A tyrosine on one of the target's helices, with a phenylalanine beside it, gave this binding site its character. The target was an acylphosphatase from Roseburia, possibly a single domain of it, and the binder was a 116-residue nanobody. All the complexes were modelled, so both the structures and the binding outcomes are predictions rather than measurements.

Target sequence: MSENRKIRVFYQFNGYVQGVGFRYRMSHLAGYFGVTGWVRNEYDGSVQAELQGLPEEIDMIIQRLCQDRYIEICSMDRKELPLDETERGFHVKY

Starting nanobody: EVQLVESGGGLVQAGGSLRLSCAASGSISNVRVTGWYRQAPGKQRVVVASINGGGTTLYSNSVKGRFTISRDNAKNTVYLQMNSLKPEDTAVYYCWLKTLRGNHYWGQGTQVTVSS

Computed backbone of the complex, before any changes:
């Protein structure tokens, strides 16, 4: 079977999420699955991201980040967004 | 276009083993990532195990150490060896594949039932 089950999700991550390899690990996992989007540190200490791909892949990415030894996610905000069908790749924003 | 056919599911007692197979209609050496989902009754479908084109594997924490994903590129087949099965592993298991171009394919699924 083939199917159009992609979703786009915004996340804000709060906690010990900057300076601990969060953006690098998310970018690597996104590339592994072919999930598109971006991740950015915010000057308030949070990390924001948008992820676009299969729900199962996005959930695995989040699961792996939550289980990292140095990353401590204290809270997450999640919002579904419309797809961006022109998006290619996953980018770390600065 | 890729077609995927799963086999090897069934009923097994807790502590037992099963080997799932997924035959692909095309070469699996040029895929971005392939693997297995599972969906238990009333739950969302989740990644169980995956392997990319370079051979790097990922496992969900619930199966790590018990399940092994492998592939045979000559046979265009992906396997999931499931050992030390628990009732919590009861689900429909789906083979899936994502191409380098981003196309997604998945099979009809095979039922695995683990009795206590």
């Amino acid at each position: 079977m083939s199917e159009n089950r992609k979703i786009r999700v915004f996340y804000q991550f709060n906690g010990y999420v900057q300076g601990v390899g969060f953006r690098y690990r998310m970018s690597h996992l996104a590339g592994y699955f072919g999930v598109t989007g971006w991740v950015r540190n915010e000057y308030d200490g949070s990390v924001q991201a948008e992820l676009q791909g299969l729900p199962e892949e996005i959930d695995m990415i989040i699961q792996r980040l939550c289980q990292d030894r140095y990353i401590e996610i204290c809270s997450m905000d999640r919002k579904e967004l419309p797809l961006d069908e022109t998006e290619r790749g996953f980018h770390v924003k600065y | 276009e890729v077609q995927l056919v799963e086999s090897g599911g069934g009923l097994v007692q807790a502590g037992g083993s099963l080997r799932l197979s997924c035959a692909a209609s095309g070469s699996i050496s040029n895929v971005r990532v392939t693997g297995w989902y599972r969906q238990a009754p009333g739950k969302q479908r989740v990644v169980v195990a995956s392997i990319n084109g370079g051979g790097t594997t990922l496992y969900s924490n619930s199966v790590k150490g018990r399940f092994t994903i492998s592939r045979d590129n000559a046979k265009n087949t992906v396997y999931l060896q499931m050992n030390s099965l628990k009732p919590e592993d009861t689900a429909v298991y789906y083979c899936w594949l994502k191409t380098l171009r981003g196309n997604h394919y998945w099979g009809q699924g095979t039922q695995v039932t683990v009795s206590s």

Numbering runs sequentially along each chain and follows no antibody convention. The aromatic pair was the target's Tyr32 and Phe33, and nearby lay its Met60 and the acidic Glu56 and Glu57. Each variant carried one substitution and was compared with the baseline, the best design up to that point.

## Leucine 58 to threonine

With leucine 58 changed to threonine, the nanobody was predicted to be a far poorer binder. Leu58, in CDR2, had rested against the target's Tyr32 and Phe33, and the variant could not be placed on the target with confidence. Threonine is shorter and partly polar, so it probably offered those rings too little hydrocarbon surface. The starting design remained the baseline.

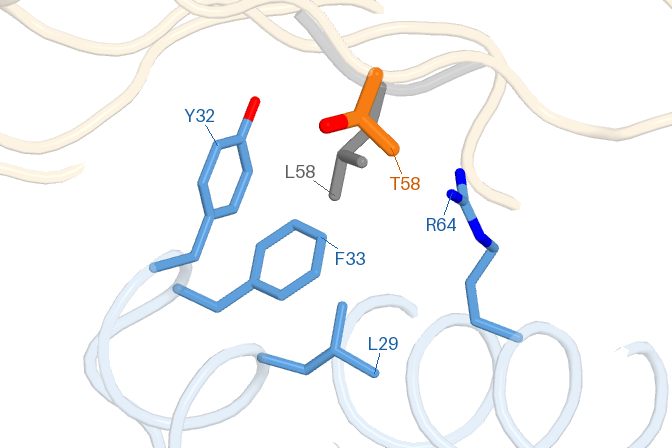
Leucine 58 to threonine, laid onto the earlier pose, with the old side chain in gray, the new one in orange and the target's Leu29, Tyr32, Phe33 and Arg64 in blue. In every panel, a dashed line is a polar contact in that particular model; only those that persist from model to model count as bonds in the text.

## Lysine 98 to serine

For the lysine 98 to serine variant, computed affinity was much lower than the baseline's. From CDR3, Lys98 had formed a salt bridge with the target's Glu57 and a hydrogen bond to the backbone of its Phe33. The variant yielded no reliable complex, presumably because serine has neither the charge for the first interaction nor the reach for the second. The lysine stayed.

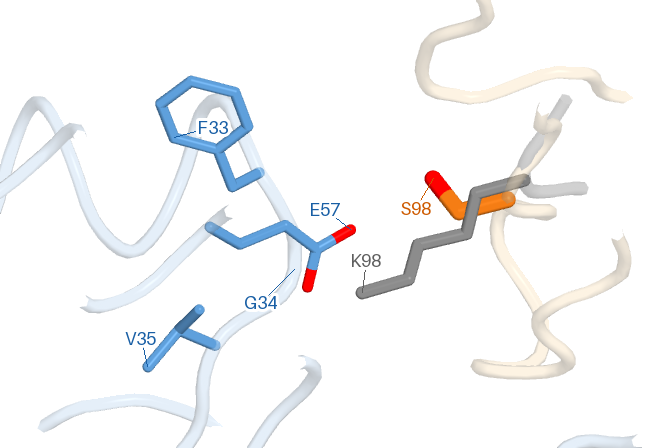
Lysine 98 to serine, with the target's Phe33, Gly34, Val35 and Glu57.

## Serine 50 to tyrosine

The serine 50 to tyrosine variant performed better than the baseline in the predictions. Ser50, in CDR2, had hydrogen-bonded to the target's Tyr32. The tyrosine gave up that bonding and instead lay against Tyr32, Phe33 and Met60, a largely nonpolar patch well suited to a ring.

The surroundings adjusted too. The binder's Leu58 gained contact with the target's Met60 and Arg64, and its Tyr37 formed a hydrogen bond to the target's Glu56. In exchange, that glutamate lost its salt bridge with the binder's Arg45 and its contact with Val47, while the binder's Val33 parted from the target's Phe33. Fuller packing around the aromatic pair apparently outweighed these losses, and this variant became the baseline.

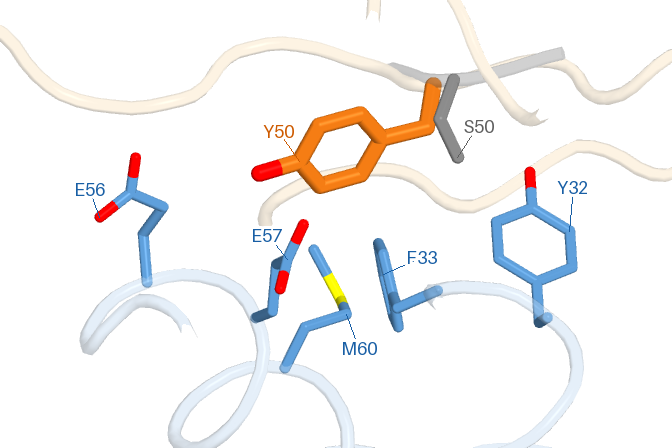
Serine 50 to tyrosine, with the target's Tyr32, Phe33, Glu56, Glu57 and Met60.

## Tyrosine 50 to arginine

Changing tyrosine 50 to arginine made the predicted affinity fall steeply. The binding mode became uncertain, leaving nothing dependable in place of the ring's contacts with the target's Tyr32, Phe33 and Met60. The nearby target glutamates might seem to invite an arginine, but the immediate neighbours were mostly nonpolar and probably a poor setting for a flexible, charged group. Tyr50 was kept.

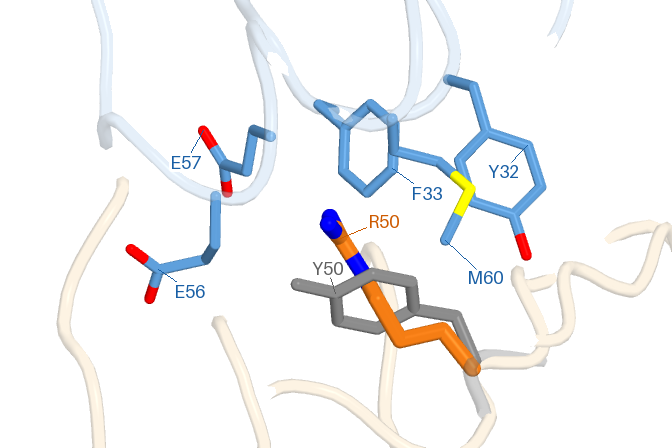
Tyrosine 50 to arginine, laid onto the earlier pose, with the target's Tyr32, Phe33, Glu56, Glu57 and Met60.

## Tyrosine 50 to tryptophan

When tyrosine 50 to tryptophan was examined, modelled binding was essentially unaffected. The larger ring preserved the contacts with the target's Tyr32, Phe33 and Met60 and extended to Glu56 and Glu57. However, the binder's Leu58 lost touch with Met60, and its Asn61 lost a hydrogen bond to the target's Gln67. The gains and losses seem to have cancelled, and the baseline kept its tyrosine.

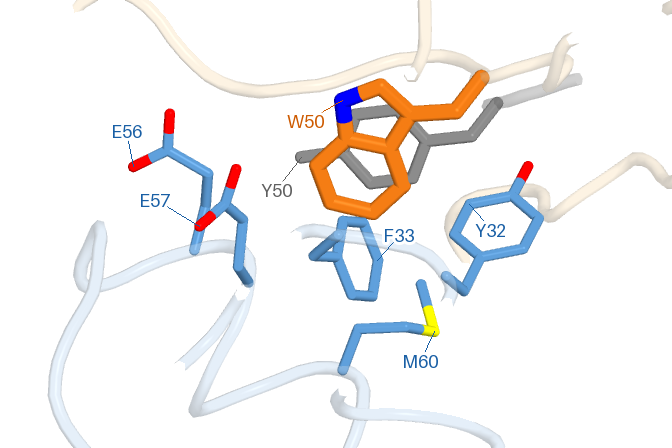
Tyrosine 50 to tryptophan, with the target's Tyr32, Phe33, Glu56, Glu57 and Met60.

## Leucine 58 to asparagine

Leucine 58 to asparagine was a large predicted step back from the baseline. By now Leu58 touched the target's Met60 and Arg64 as well as Tyr32 and Phe33, whereas the asparagine variant had no trustworthy pose. Asparagine is close to leucine in shape but polar. Taken with the threonine result, this suggested that the position needed a hydrophobic side chain, and the leucine was retained.

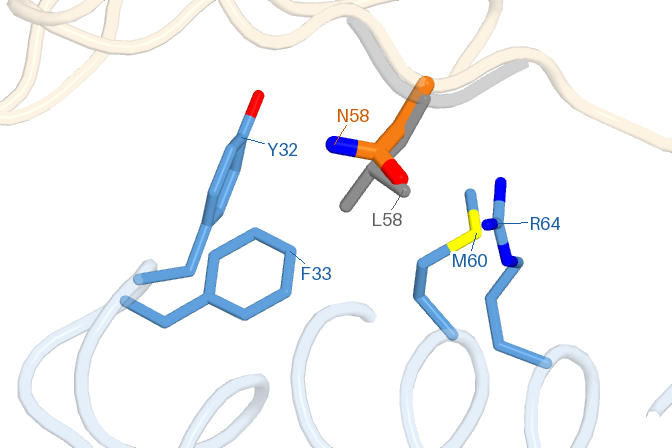
Leucine 58 to asparagine, laid onto the earlier pose, with the target's Tyr32, Phe33, Met60 and Arg64.

## Valine 33 to leucine

With valine 33 replaced by leucine, the nanobody was expected to bind far less well. The binder's Val33, in CDR1, had touched the target's Tyr32, and the longer leucine reached Phe33 too. Meanwhile the binder's Arg32 lost contact with that phenylalanine, and its Leu58 came away from the target's Met60 and Arg64. The extra bulk may have pushed the surrounding interface out of register, costing more than the added contact was worth. Valine stayed.

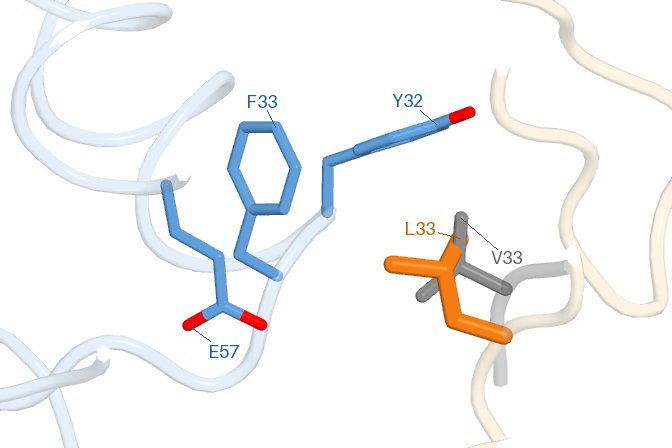
Valine 33 to leucine, with the target's Tyr32, Phe33 and Glu57.

## Glycine 102 to histidine

The glycine 102 to histidine variant had a much lower predicted affinity than the baseline. Gly102, in CDR3, had only grazed the target's Glu3, so lost contacts did not explain why the variant failed to settle convincingly on the target. Glycine allows backbone angles that other residues resist, and the loop may have relied on that freedom. The substitution was dropped.

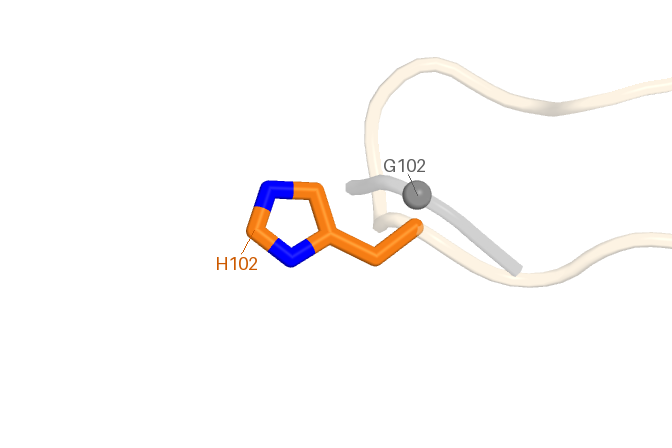
Glycine 102 to histidine, laid onto the earlier pose, with no target residue near enough to be drawn.

## Tryptophan 96 to tyrosine

Against the target, the tryptophan 96 to tyrosine variant was computed to perform far worse than the baseline. Both rings at this CDR3 position made only marginal contact with the target's Leu54 and Glu57. The visible loss was elsewhere, in the hydrogen bond from the binder's Tyr37 to the target's Glu56. That hardly accounted for so large a drop, though the tryptophan may have been propping up its neighbours within the nanobody. Trp96 was kept.

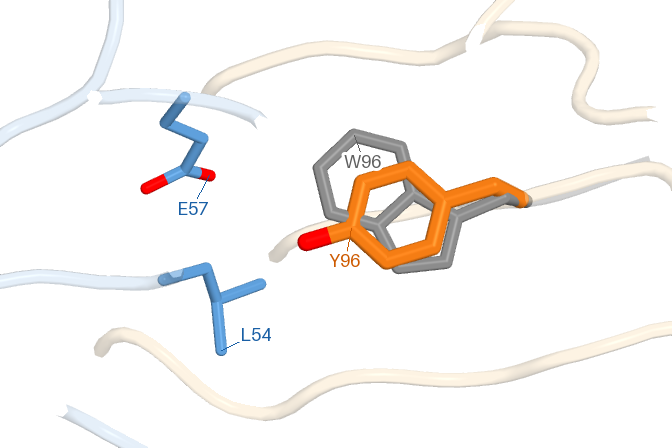
Tryptophan 96 to tyrosine, with the target's Leu54 and Glu57.

## Histidine 104 to arginine

On changing histidine 104 to arginine, the modelled affinity rose. His104, in CDR3, had leaned against the target's Leu54. Arginine maintained that contact and added a hydrogen bond to the backbone of the target's Asn4, while the binder's framework Tyr94 came against the target's Met1. A long side chain with a hydrogen-donating tip can serve both a leucine and a backbone carbonyl, which plausibly secured this edge of the interface. The variant, carrying Tyr50 and Arg104, became the baseline.

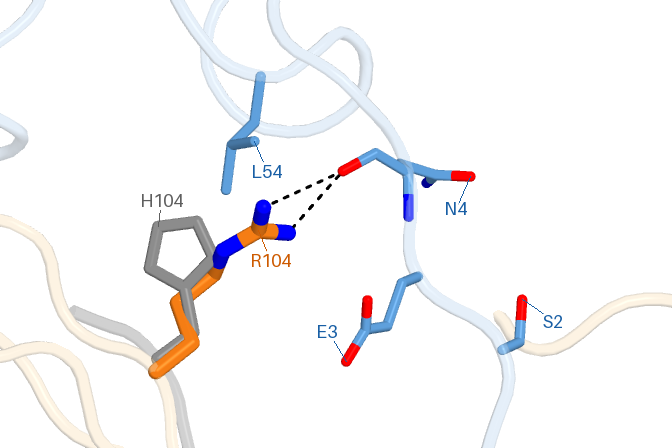
Histidine 104 to arginine, with the target's Ser2, Glu3, Asn4 and Leu54.

## Threonine 57 to arginine

Threonine 57 to arginine sharply diminished predicted binding. Thr57, in CDR2, had merely brushed the target's Tyr32 and Arg64, yet the variant could not be positioned reliably. Such slight contacts did not explain the result. A long, positive side chain might have been repelled by the target's Arg64 or have disturbed the neighbouring binder residues. The baseline was unchanged.

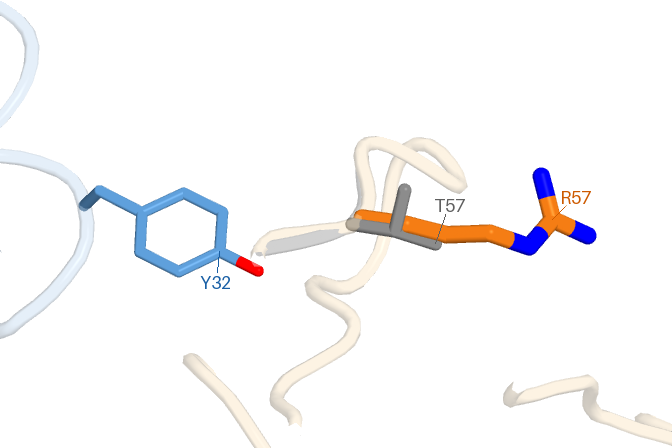
Threonine 57 to arginine, with the target's Tyr32.

## Tyrosine 50 to phenylalanine

Tyrosine 50 to phenylalanine marked a severe regression from the baseline in the predictions. Only a hydroxyl was removed, but no credible complex emerged. Tyr50 had shown packing against the target's Tyr32, Phe33 and Met60 without any hydrogen bond to the target, so the contacts left this unexplained. Since tryptophan was tolerated and arginine was not, the position may favor a ring bearing a polar group, perhaps because the target's Glu56 and Glu57 lie close by. Tyr50 stayed.

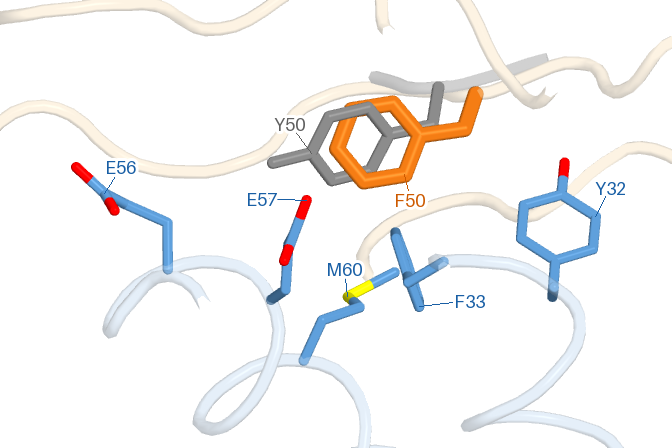
Tyrosine 50 to phenylalanine, with the target's Tyr32, Phe33, Glu56, Glu57 and Met60.

## Asparagine 52 to phenylalanine

With asparagine 52 changed to phenylalanine, the design was predicted to be a greatly inferior binder. Asn52, in CDR2, had sat against the target's Tyr32, and the variant's placement was uncertain. A ring could in principle stack on that tyrosine, but there may have been no room for one, or the loop may have needed the asparagine's amide. The substitution was not adopted.

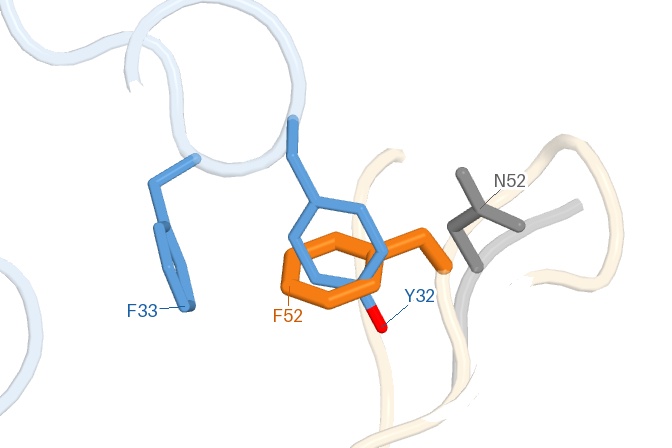
Asparagine 52 to phenylalanine, laid onto the earlier pose, with the target's Tyr32 and Phe33.

## Asparagine 52 to aspartate

For asparagine 52 to aspartate, the expected affinity was far below the baseline's. This variant also lacked a dependable pose, although aspartate is almost the same size as asparagine, so bulk could not be the whole story at this position. The substitution removed a hydrogen-bond donor and put a negative charge beside the target's Tyr32, either of which could have been costly. Asn52 remained.

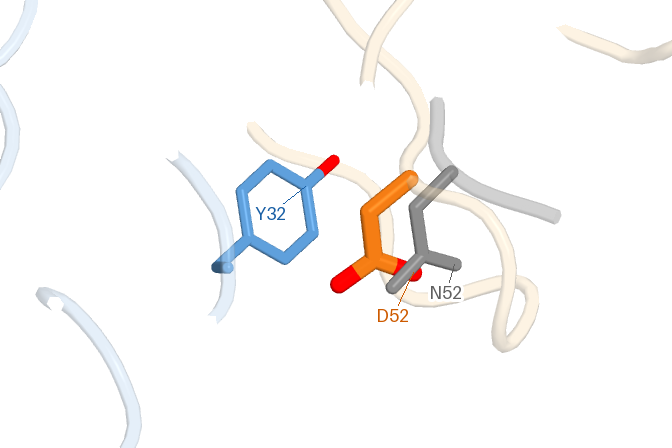
Asparagine 52 to aspartate, laid onto the earlier pose, with the target's Tyr32.

## Arginine 32 to isoleucine

The arginine 32 to isoleucine variant fared much worse than the baseline in the modelling. The binder's Arg32, in CDR1, had lain along the target's Phe33 and Gly34 and hydrogen-bonded to the backbone of Gly31, near the end of the helix. No convincing arrangement was found with isoleucine. Helix ends expose carbonyls that suit a positively charged donor, and a short hydrocarbon probably could not fill that role. The arginine was kept.

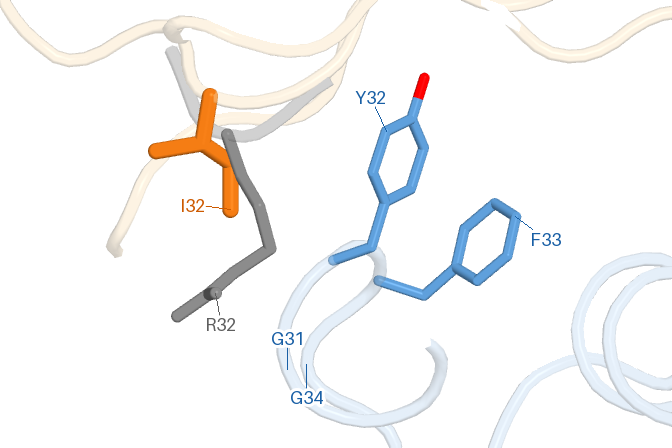
Arginine 32 to isoleucine, laid onto the earlier pose, with the target's Gly31, Tyr32, Phe33 and Gly34.

## Threonine 56 to aspartate

Substituting threonine 56 to aspartate sent the computed affinity sharply down. Thr56, in CDR2, had nestled against the target's Tyr32 and hydrogen-bonded to it through the binder's backbone. The variant's binding mode was unresolved. Aspartate has the same backbone groups, so the likelier problem was a charged side chain against the ring, which may also have shifted the loop. The baseline stood.

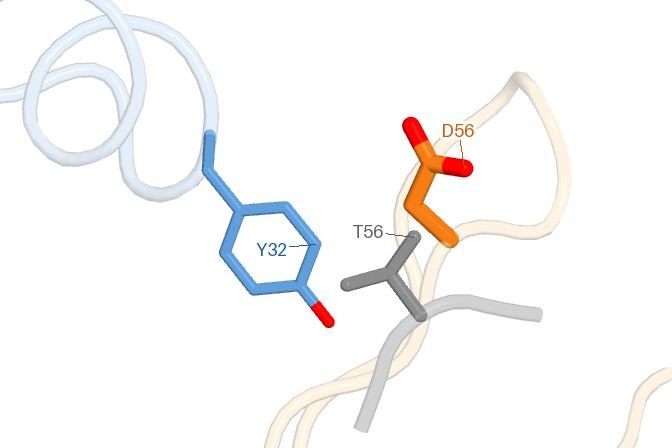
Threonine 56 to aspartate, with the target's Tyr32.

## Threonine 57 to valine

Threonine 57 to valine left predicted binding about where it was. Valine still skimmed the target's Tyr32, though it lacked the threonine's faint contact with Arg64. The two side chains have nearly the same shape, so the hydroxyl appeared dispensable. Set beside the arginine result, this suggested that a compact, uncharged residue was enough here. With no gain, Thr57 was retained.

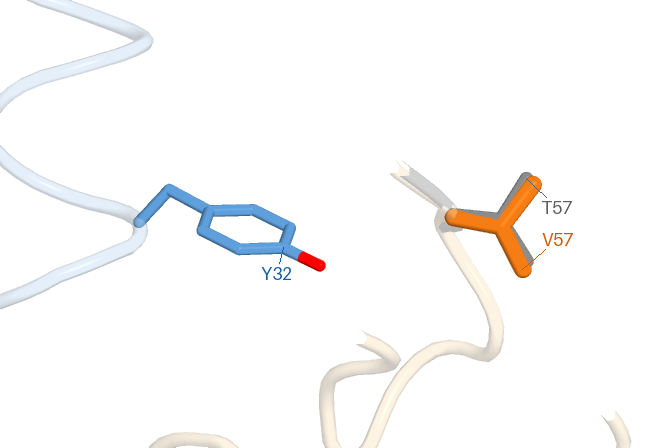
Threonine 57 to valine, with the target's Tyr32.

## Asparagine 52 to threonine

Asparagine 52 to threonine amounted to a major predicted setback. Asn52's contact with the target's Tyr32 again gave way to a complex that could not be modelled with confidence. Large, charged and small polar replacements had now all fared badly. The contact alone did not explain such selectivity, but the amide may have been shaping CDR2 around the target's tyrosine. Asn52 stayed.

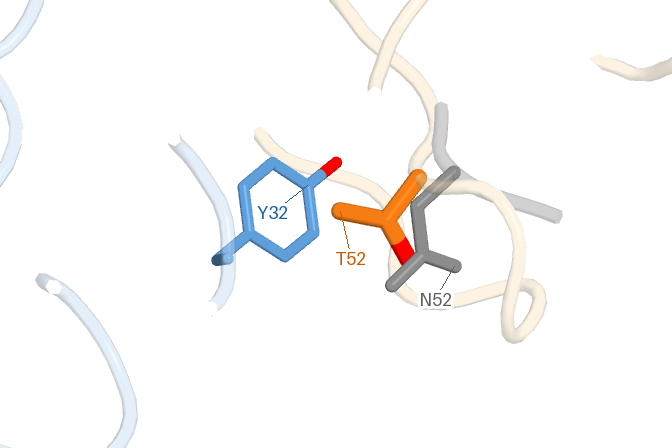
Asparagine 52 to threonine, laid onto the earlier pose, with the target's Tyr32.

## The resulting design

The best design overall combined serine 50 to tyrosine with histidine 104 to arginine. It was predicted to bind far better than the starting nanobody, and its interface was modelled with confidence.

Final sequence: EVQLVESGGGLVQAGGSLRLSCAASGSISNVRVTGWYRQAPGKQRVVVAYINGGGTTLYSNSVKGRFTISRDNAKNTVYLQMNSLKPEDTAVYYCWLKTLRGNRYWGQGTQVTVSS

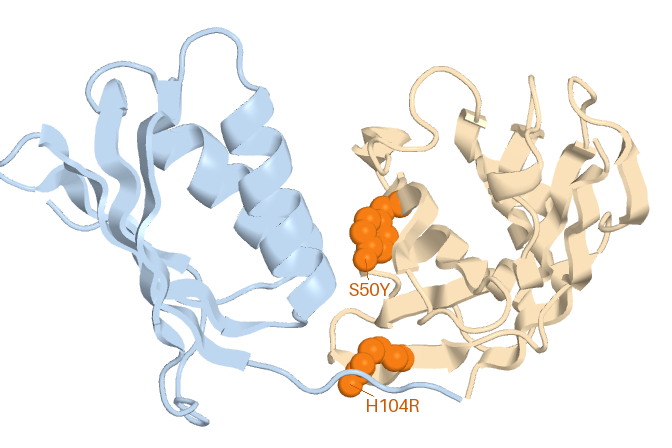
The whole final complex, with the target in pale blue, the binder in pale orange and the substituted Tyr50 and Arg104 side chains as orange spheres.

## What this target wants

The predictions favored close packing around the target's Tyr32, Phe33 and Met60. On the binder, that meant a hydrophobic leucine at 58 and a ring with a polar group at 50, either tyrosine or tryptophan. Val33, Asn52 and Thr56 completed the surround of the target's tyrosine, and no replacement tried for them was tolerated.

Around that core, the models favored long, basic binder side chains that reached the target's backbone: Arg32 to Gly31, Lys98 to Phe33 and Arg104 to Asn4. Lys98 also paired with the target's Glu57. Trp96 and Gly102 were best left alone despite their slight contact, and position 57 accepted a compact threonine or valine.

The predictions disfavored polar residues at 58, extra bulk at 33, aspartate at 52 or 56, arginine at 50 or 57, and short, uncharged replacements for Arg32 or Lys98. Even conservative substitutions called for caution, as phenylalanine at 50 showed.